Client: The target is a DUF3828 domain-containing protein from Hafniaceae.

Target sequence: MIKILLLLTITLLTGCTSSNKNPAEQVANFYHFYLNTPNTFDGSVSLQPYLEKQTFDQLQKIAKEPEPDTLDADYFTQSQDIGSSWSTHIAVSAPTPAIGGITVEVTLGAANDIQQHLILWLVWQDGWKITRVQGDNEQFLYR

Starting antibody Fv: VH: QVQLQESGPGLVKPSQTLSLTCSFSGFSLSRSSFTVGWIRQPSGKGLEWLAYIRSDGRKQYNPSLKSRLTISKDTSKNQVSLKITSVTAADTAVYFCARRRRGALGYWGQGTLVTVSS VL: DIQMTQSTSSLSASVGDRVTITCRASQRIPKSLAWYQQKPGKAVKLLIYYATKLDSGVPSRFSGSGSGTDYTLTISSLQQEDFATYFCQQNDYSGPTFGQGTKLEIK

Here is the predicted structure of the unmutated complex.
Amino acid sequence: MIKILLLLTITLLTGCTSSNKNPAEQVANFYHFYLNTPNTFDGSVSLQPYLEKQTFDQLQKIAKEPEPDTLDADYFTQSQDIGSSWSTHIAVSAPTPAIGGITVEVTLGAANDIQQHLILWLVWQDGWKITRVQGDNEQFLYR
Amino acid sequence: QVQLQESGPGLVKPSQTLSLTCSFSGFSLSRSSFTVGWIRQPSGKGLEWLAYIRSDGRKQYNPSLKSRLTISKDTSKNQVSLKITSVTAADTAVYFCARRRRGALGYWGQGTLVTVSS
Amino acid sequence: DIQMTQSTSSLSASVGDRVTITCRASQRIPKSLAWYQQKPGKAVKLLIYYATKLDSGVPSRFSGSGSGTDYTLTISSLQQEDFATYFCQQNDYSGPTFGQGTKLEIK
């Protein structure tokens, strides 16, 4: 009884307080933060805890480009528009093994509204970190 | 450099169809991901969005004008077009095409004046 | 449908002045506020995207601020070439809407 209670307590604490060890929760937390924090964009310094280091550094470099040609649309939504239901309707799939890490599928938006479908690539870097976002017309961080 | 140029008829009679064309240079509609739109401005008034077309063919229209608008693309000619049916004096405006970038209208044409008059 | 209101239609100022132009949304907008400059006979020019980010080639005297429903364009030291009409715009999925414009005139 004590071992079962301790296991449940550890599991609840891990599930509630350490989402960077659960890749689907990490991605859900990222999009809740990204879509609900004012003036956040793909070059924001505040994204650092969610992103793999090279990916974060490259987005910082892109944000400082004299001509903003590398990214045409928002990187994390792969869209020119942000749907009004996207900040409140974030669905993340179970992780799938992939080369170098995992992928998850993300759906932004309510079922009866405009939706965006994304594939996120994650690697383990002291927690699950986002390294690549893929939409229908993928934008590339490197030329 | 990316450049957009509107062309239109200048003068259109009421009840006729207004046809506008946007020609692009400095990027290719056949080789680029894009969203292109039309915006108009009646004399002394604000800007009114009319329509978007995306590279994947998806279209979006201003709901108040939707029944009268048709946006299309011809990627082989590097052009986007807008038609407005059943025009009235209220359709007299400068018409702009624009290309979206970073969630905004990053590239604009100089505009073309269209007058609806008998 | 999100309405954008620029309560001031015309503003007079002198070269060197600090100028503030305001824009209010009828409801909270998430990220997609832009500012444009319009001069007669010229293409409309994007100044600010994502509420606060300067577009390429825009002078550093321009800045954008605000969040939620209240947004501001500031010109820190007005130059002769800055006399123009300024528009705000929101970009949600239902389509963009524009403020009515603020004409900035030489005093």

Consultant: Every structure and binding outcome here is computed, not measured.

Client: Does VH R101Y/VL Y93P strengthen the hold on the target? The arginine rests against target P68, the tyrosine against G83 and I114.

Consultant: No, predicted binding gets weaker. No reliable pose emerges, so neither edit can be singled out. The starting design remains the template.

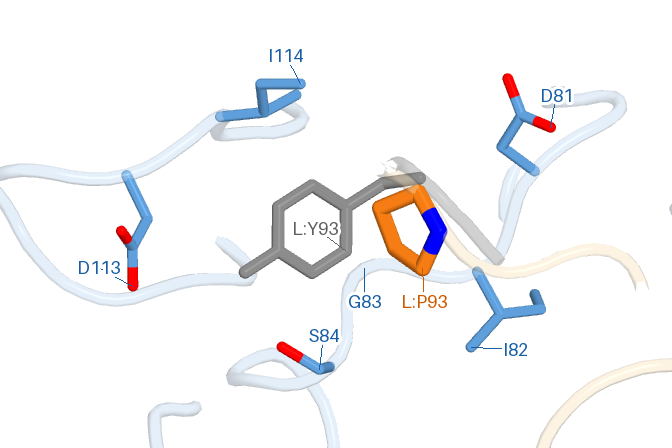
VL Y93P overlaid on the earlier pose near target G83 and I114, with the old side chain gray, the new orange and the target blue. Only one of the repeated predictions is pictured each time, with dashes for its possible hydrogen bonds; the description keeps to bonds found in a majority of the models.

Client: Does binding survive VH S55I/VH R102Y/VL D92I intact? The serine has no steady partner, and the aspartate grazes target D81 and I82. The arginine pairs with target D42, touches L71 and shares a backbone hydrogen bond with D72.

Consultant: No, it is predicted to weaken. The pose is uncertain, though losing the charge opposite target D42 may contribute.

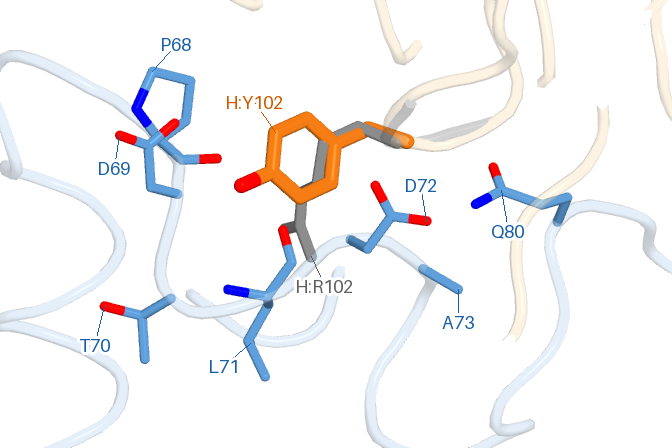
VH R102Y overlaid on the earlier pose near target L71 and D72.

Client: Does VL K31A/VL Y93W improve recognition? The lysine hydrogen-bonds to the backbones of target Y34 and T40 and leans on Y34 and L35. The tyrosine meets target G83 and I114.

Consultant: No, modelled recognition worsens, with no dependable pose. Lost hydrogen bonds or tryptophan's bulk could be responsible.

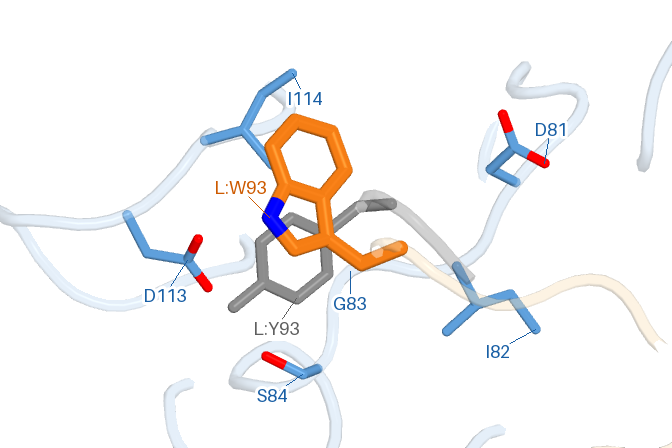
VL Y93W near target G83 and I114.

Client: Does VH F34R/VL Y93I strengthen binding? The phenylalanine, in CDR-H1, has no steady contact, while that CDR-L3 tyrosine lies against target G83 and I114.

Consultant: Yes, predicted binding strengthens greatly, and this becomes the template. VH R34 forms salt bridges with target D69 and D72, and VL I93 nestles against target D81, G83, W86 and I114. VH R54 also gains a bridge to target D136. Positive charge probably suits the acidic loop, and isoleucine may fit its patch better, but their contributions cannot be separated.

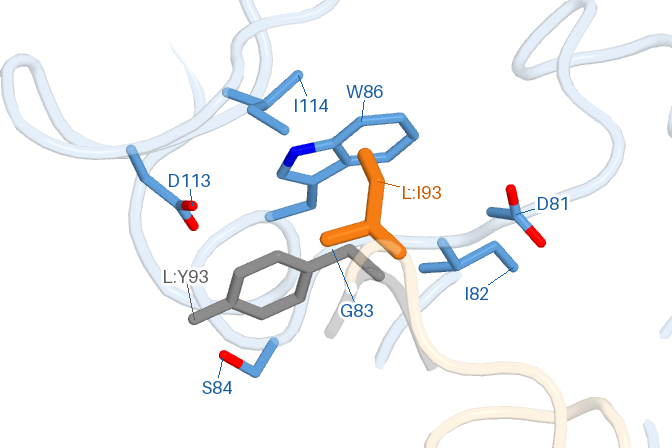
VL Y93I among target D81, G83, W86 and I114.

Client: Does binding survive VH R100L/VL K53T/VL N91D? The arginine touches target Q80 and pairs with D81, the lysine rests on target F41, and the asparagine hydrogen-bonds to target D81 and the Q80 backbone.

Consultant: No, it is expected to weaken sharply, and no trustworthy pose remains. Removing a positive charge and adding a negative one beside target D81 plausibly causes repulsion.

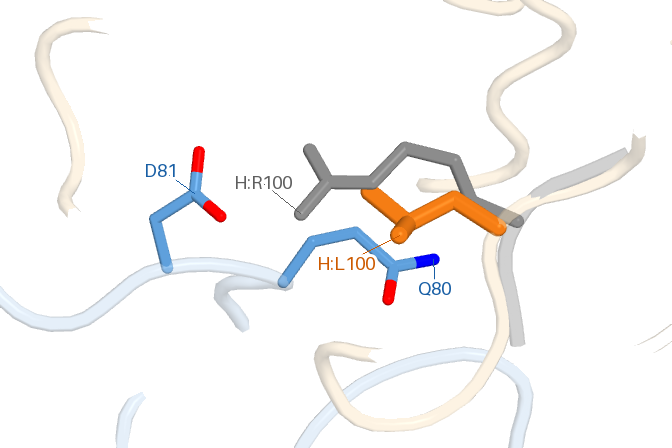
VH R100L near target Q80 and D81.

Client: Does VH R100L/VL S94E improve recognition? That arginine engages target Q80 and D81, while the serine has no stable contact.

Consultant: No, predicted recognition worsens. Leucine keeps the contact with target Q80 but loses D81, and the glutamate finds no partner. Bridges from VH R34 to target D72 and VH R54 to target D136 also disappear, suggesting poorer charge pairing overall.

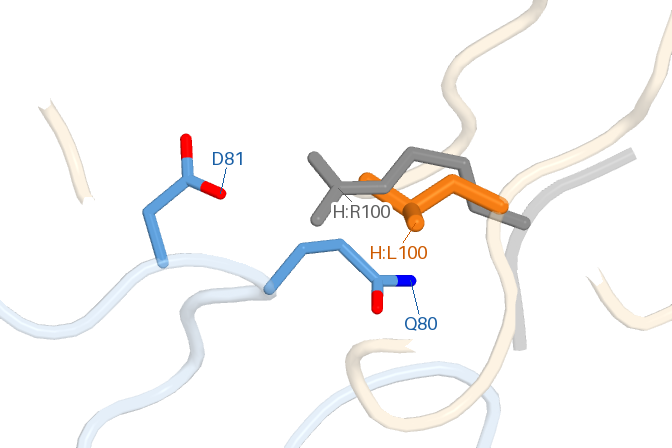
VH R100L beside target Q80 and D81.

Client: Does VH R100P/VH Y107F/VL K53F tighten the hold? Besides the arginine at target Q80 and D81, this replaces a tyrosine brushing target P68 and the lysine on target F41.

Consultant: No, computed binding gets weaker. VH F107 skims target E67 and P68, and VL F53 still meets target F41. Proline touches target Q80 but cannot pair with D81, a likely cost.

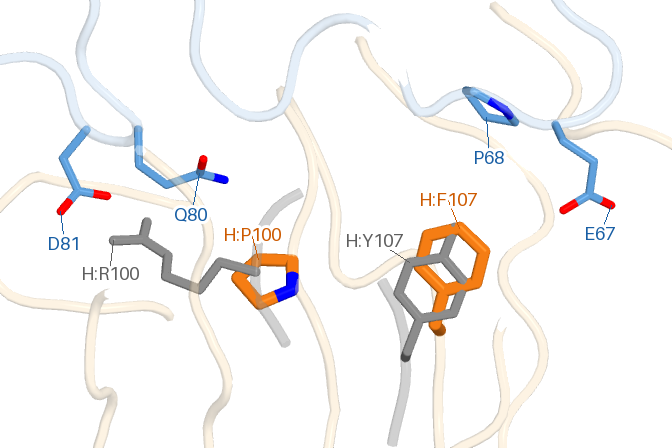
VH R100P/VH Y107F with target E67, P68, Q80 and D81.

Client: Does binding survive VH R34W/VH R100K intact? The first arginine bridges target D69 and D72, and the second engages Q80 and D81.

Consultant: No, it weakens greatly in the prediction. Lysine preserves its predecessor's contacts, whereas tryptophan only grazes target D72. That points toward the lost charge at VH 34, without isolating it.

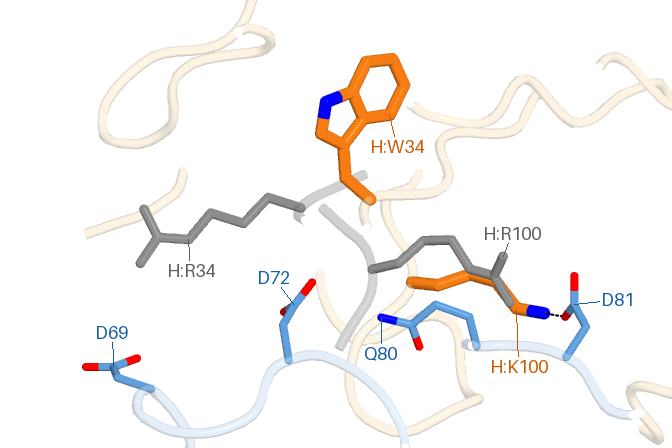
VH R34W/VH R100K with target D69, D72, Q80 and D81.

Client: Does VH R99A/VH R100H/VL N91R confer better recognition? VH R99 pairs with target D69 and D72, and the other two contact target Q80 and D81.

Consultant: No, modelled recognition worsens. VL R91 takes over the bridge to target D81 and histidine stays against Q80, but alanine reaches nothing. The new bridge apparently cannot offset the losses along the acidic loop.

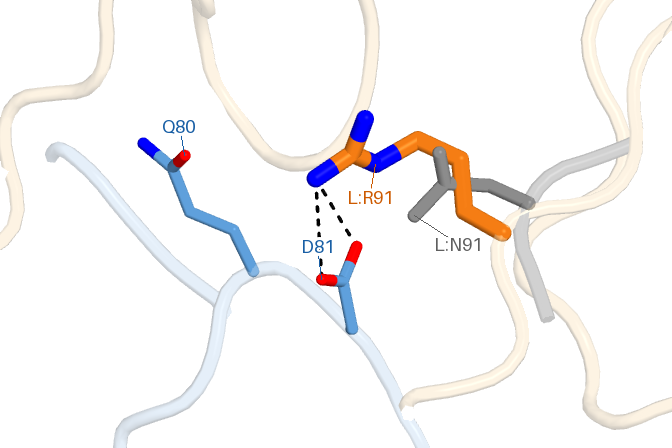
VL N91R near target Q80 and D81.

Client: Does VH R54T/VH R99L/VL S56N strengthen binding? The first arginine pairs with target D136 and the second with D69 and D72. The serine hydrogen-bonds to the target's P66 backbone.

Consultant: No, predicted binding gets much weaker. Asparagine keeps that hydrogen bond, but both VH replacements lose contact, and VH R58 also lets go of target D136. The missing salt bridges are the likely cause.

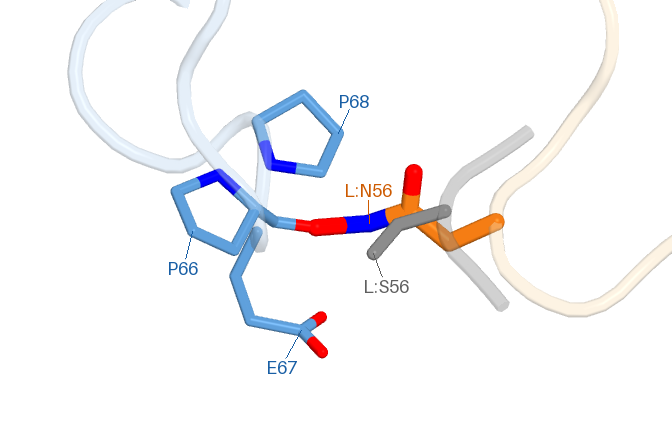
VL S56N beside target P66, E67 and P68.

Client: Does binding survive VH R54K/VH R102I/VH G103N? VH R54 pairs with target D136. VH R102 bridges to target D42 and contacts L71, D72, A73 and Q80. The glycine's backbone bonds to target Q80.

Consultant: No, it is expected to weaken. Isoleucine lies along target L71, D72 and A73 without the D42 bridge, while lysine and asparagine merely brush Q80. Charge alone may not suffice at VH 54.

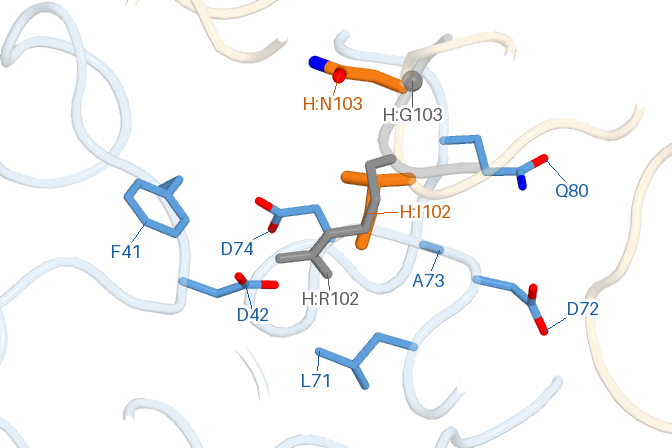
VH R102I/VH G103N with target D42, L71, D72, A73 and Q80.

Client: Does VH R100L/VL K53T improve recognition? Again, the arginine engages target Q80 and D81, and the lysine target F41.

Consultant: No, computed recognition worsens. Leucine gives up the bridge to target D81, and threonine hardly reaches F41. Round five differs only by VL N91D and fares far worse, suggesting that aspartate adds harm in this background.

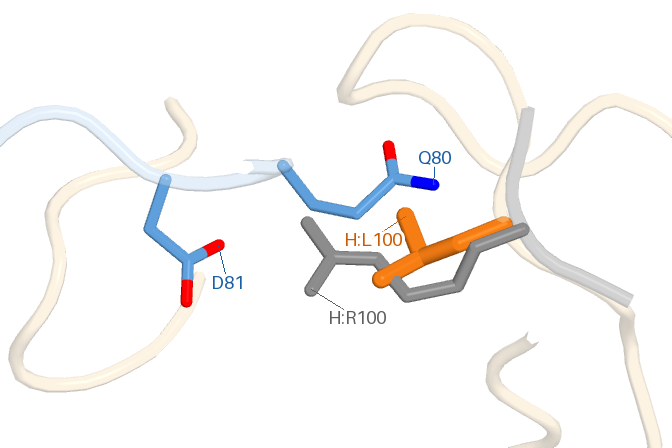
VH R100L with target Q80 and D81.

Client: Does VH R54L/VH R100Q/VH R102V strengthen the hold? These arginines pair with target D136, D81 and D42, respectively.

Consultant: No, predicted binding falls steeply. There is no reliable pose to inspect, but neutral side chains probably match these acidic sites poorly.

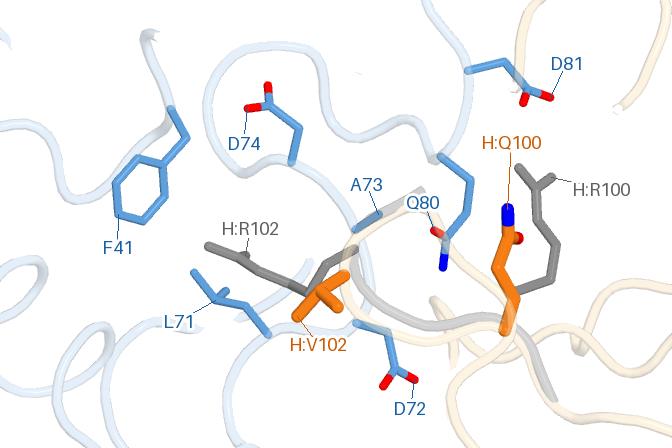
VH R100Q/VH R102V overlaid on the earlier pose near target D72, Q80 and D81.

Client: Does binding survive VH R102K/VL P30Y/VL K53T intact? The arginine bridges to target D42 and contacts L71, D72, A73 and Q80. The proline rests on target I82, the lysine on F41.

Consultant: Yes, and it is predicted to improve, making this the template. VH K102 keeps the bridge to target D42 and its backbone bonds to D72 and Q80. Tyrosine grazes target I82 and S87, threonine sits against F41, and VH V2 gains contact with target E67. Keeping the charge probably makes lysine acceptable, but the contacts do not clearly explain the gain.

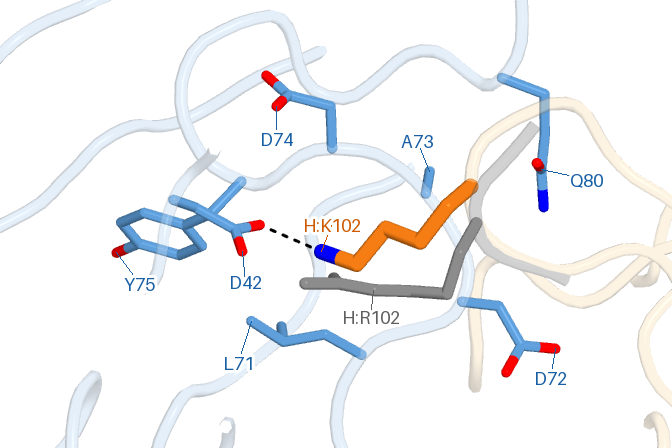
VH R102K with target D42, D72 and Q80.

Client: Does VH S33T/VH R101Y/VL D92L improve recognition? The serine touches target N137 and Q139, the arginine rests on P68, and the aspartate skims D81.

Consultant: No, modelled recognition is far worse. Threonine meets target A73 and Q139, tyrosine keeps P68, and leucine reaches I82. Hydrogen bonds from VH R34 to target D69 and VL N91 to target D81 vanish, which may contribute, though the size of the drop is unexplained.

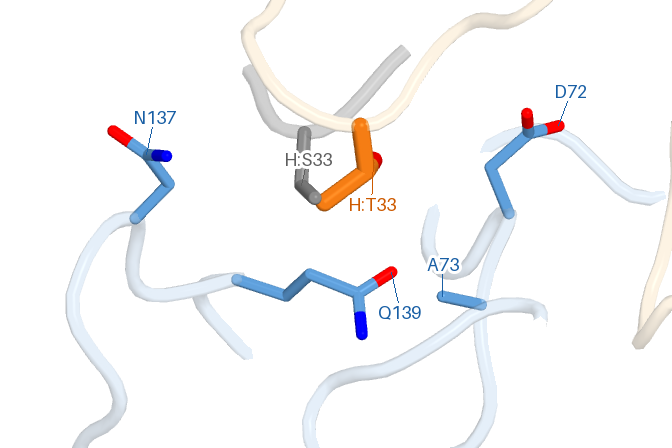
VH S33T near target A73, N137 and Q139.

Client: Does VH G26K/VH R100T strengthen binding? The glycine just reaches target D69, and the arginine engages Q80 and D81.

Consultant: No, predicted binding gets much weaker, with no settled pose. A charge added elsewhere apparently does not replace the one facing target D81.

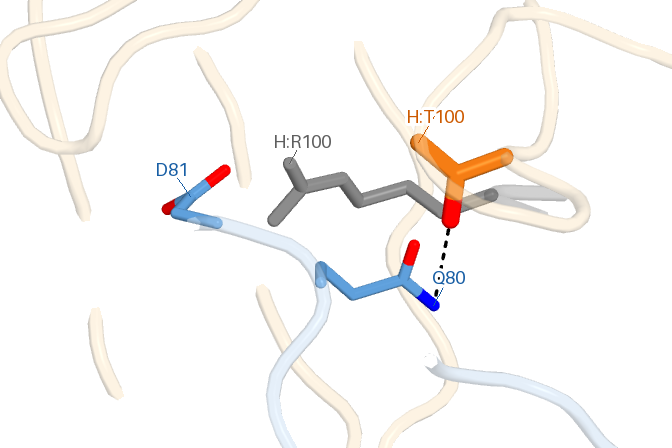
VH R100T near target Q80 and D81.

Client: Does binding survive VH R58N/VH K102L/VL I93Y? The arginine pairs with target D136 and the lysine with D42, while the isoleucine touches target D81, G83 and I114.

Consultant: No, it is expected to weaken. Leucine retains the backbone bonds and tyrosine adds hydrogen bonds to target S79 and D81, but both salt bridges are lost, which probably outweighs those additions.

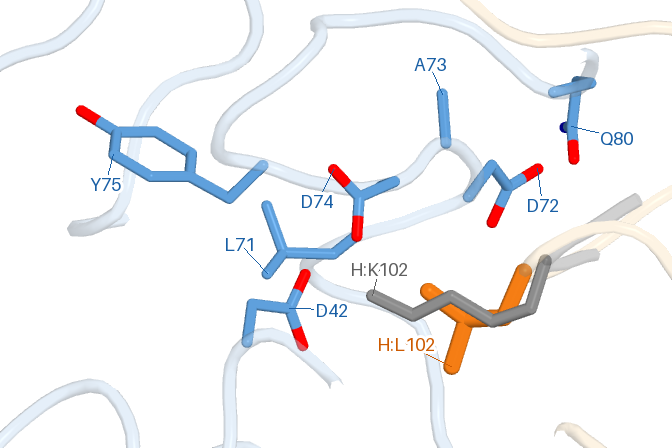
VH K102L with target D42, D72, A73 and Q80.

Client: Which design comes out best?

Consultant: The template from round fourteen, carrying VH F34R/VH R102K/VL P30Y/VL K53T/VL Y93I. It has a confidently modelled interface and is predicted to bind far better than the start.

Its sequence: VH: QVQLQESGPGLVKPSQTLSLTCSFSGFSLSRSSRTVGWIRQPSGKGLEWLAYIRSDGRKQYNPSLKSRLTISKDTSKNQVSLKITSVTAADTAVYFCARRRKGALGYWGQGTLVTVSS VL: DIQMTQSTSSLSASVGDRVTITCRASQRIYKSLAWYQQKPGKAVKLLIYYATTLDSGVPSRFSGSGSGTDYTLTISSLQQEDFATYFCQQNDISGPTFGQGTKLEIK

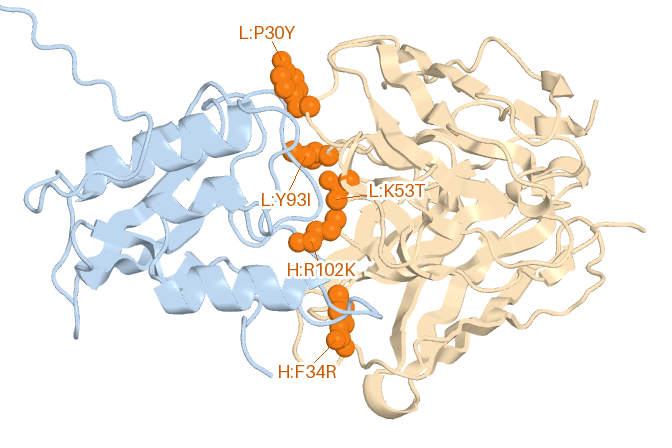
The whole final complex, with the target pale blue, the binder pale orange and side chains that differ from the start as orange spheres.

Client: What does this target want from a binder?

Consultant: The predictions favor positive side chains placed against its acidic loops. That means arginines at VH 34 and 99 for the target's D69 and D72 stretch, at VH 54 and 58 for target D136, and at VH 100 for target D81. Either lysine or arginine at VH 102 reaches target D42.

Around those charges, they favor VL I93 against target G83 and I114, VL Y50 on target F41, VH R101 on target P68, and hydrogen bonds from VL K31, VL N91 and the VH G103 backbone. They disfavor neutralizing the bridging residues or putting an acid at VL 91. Since every round combines edits, these preferences for single positions remain inferences.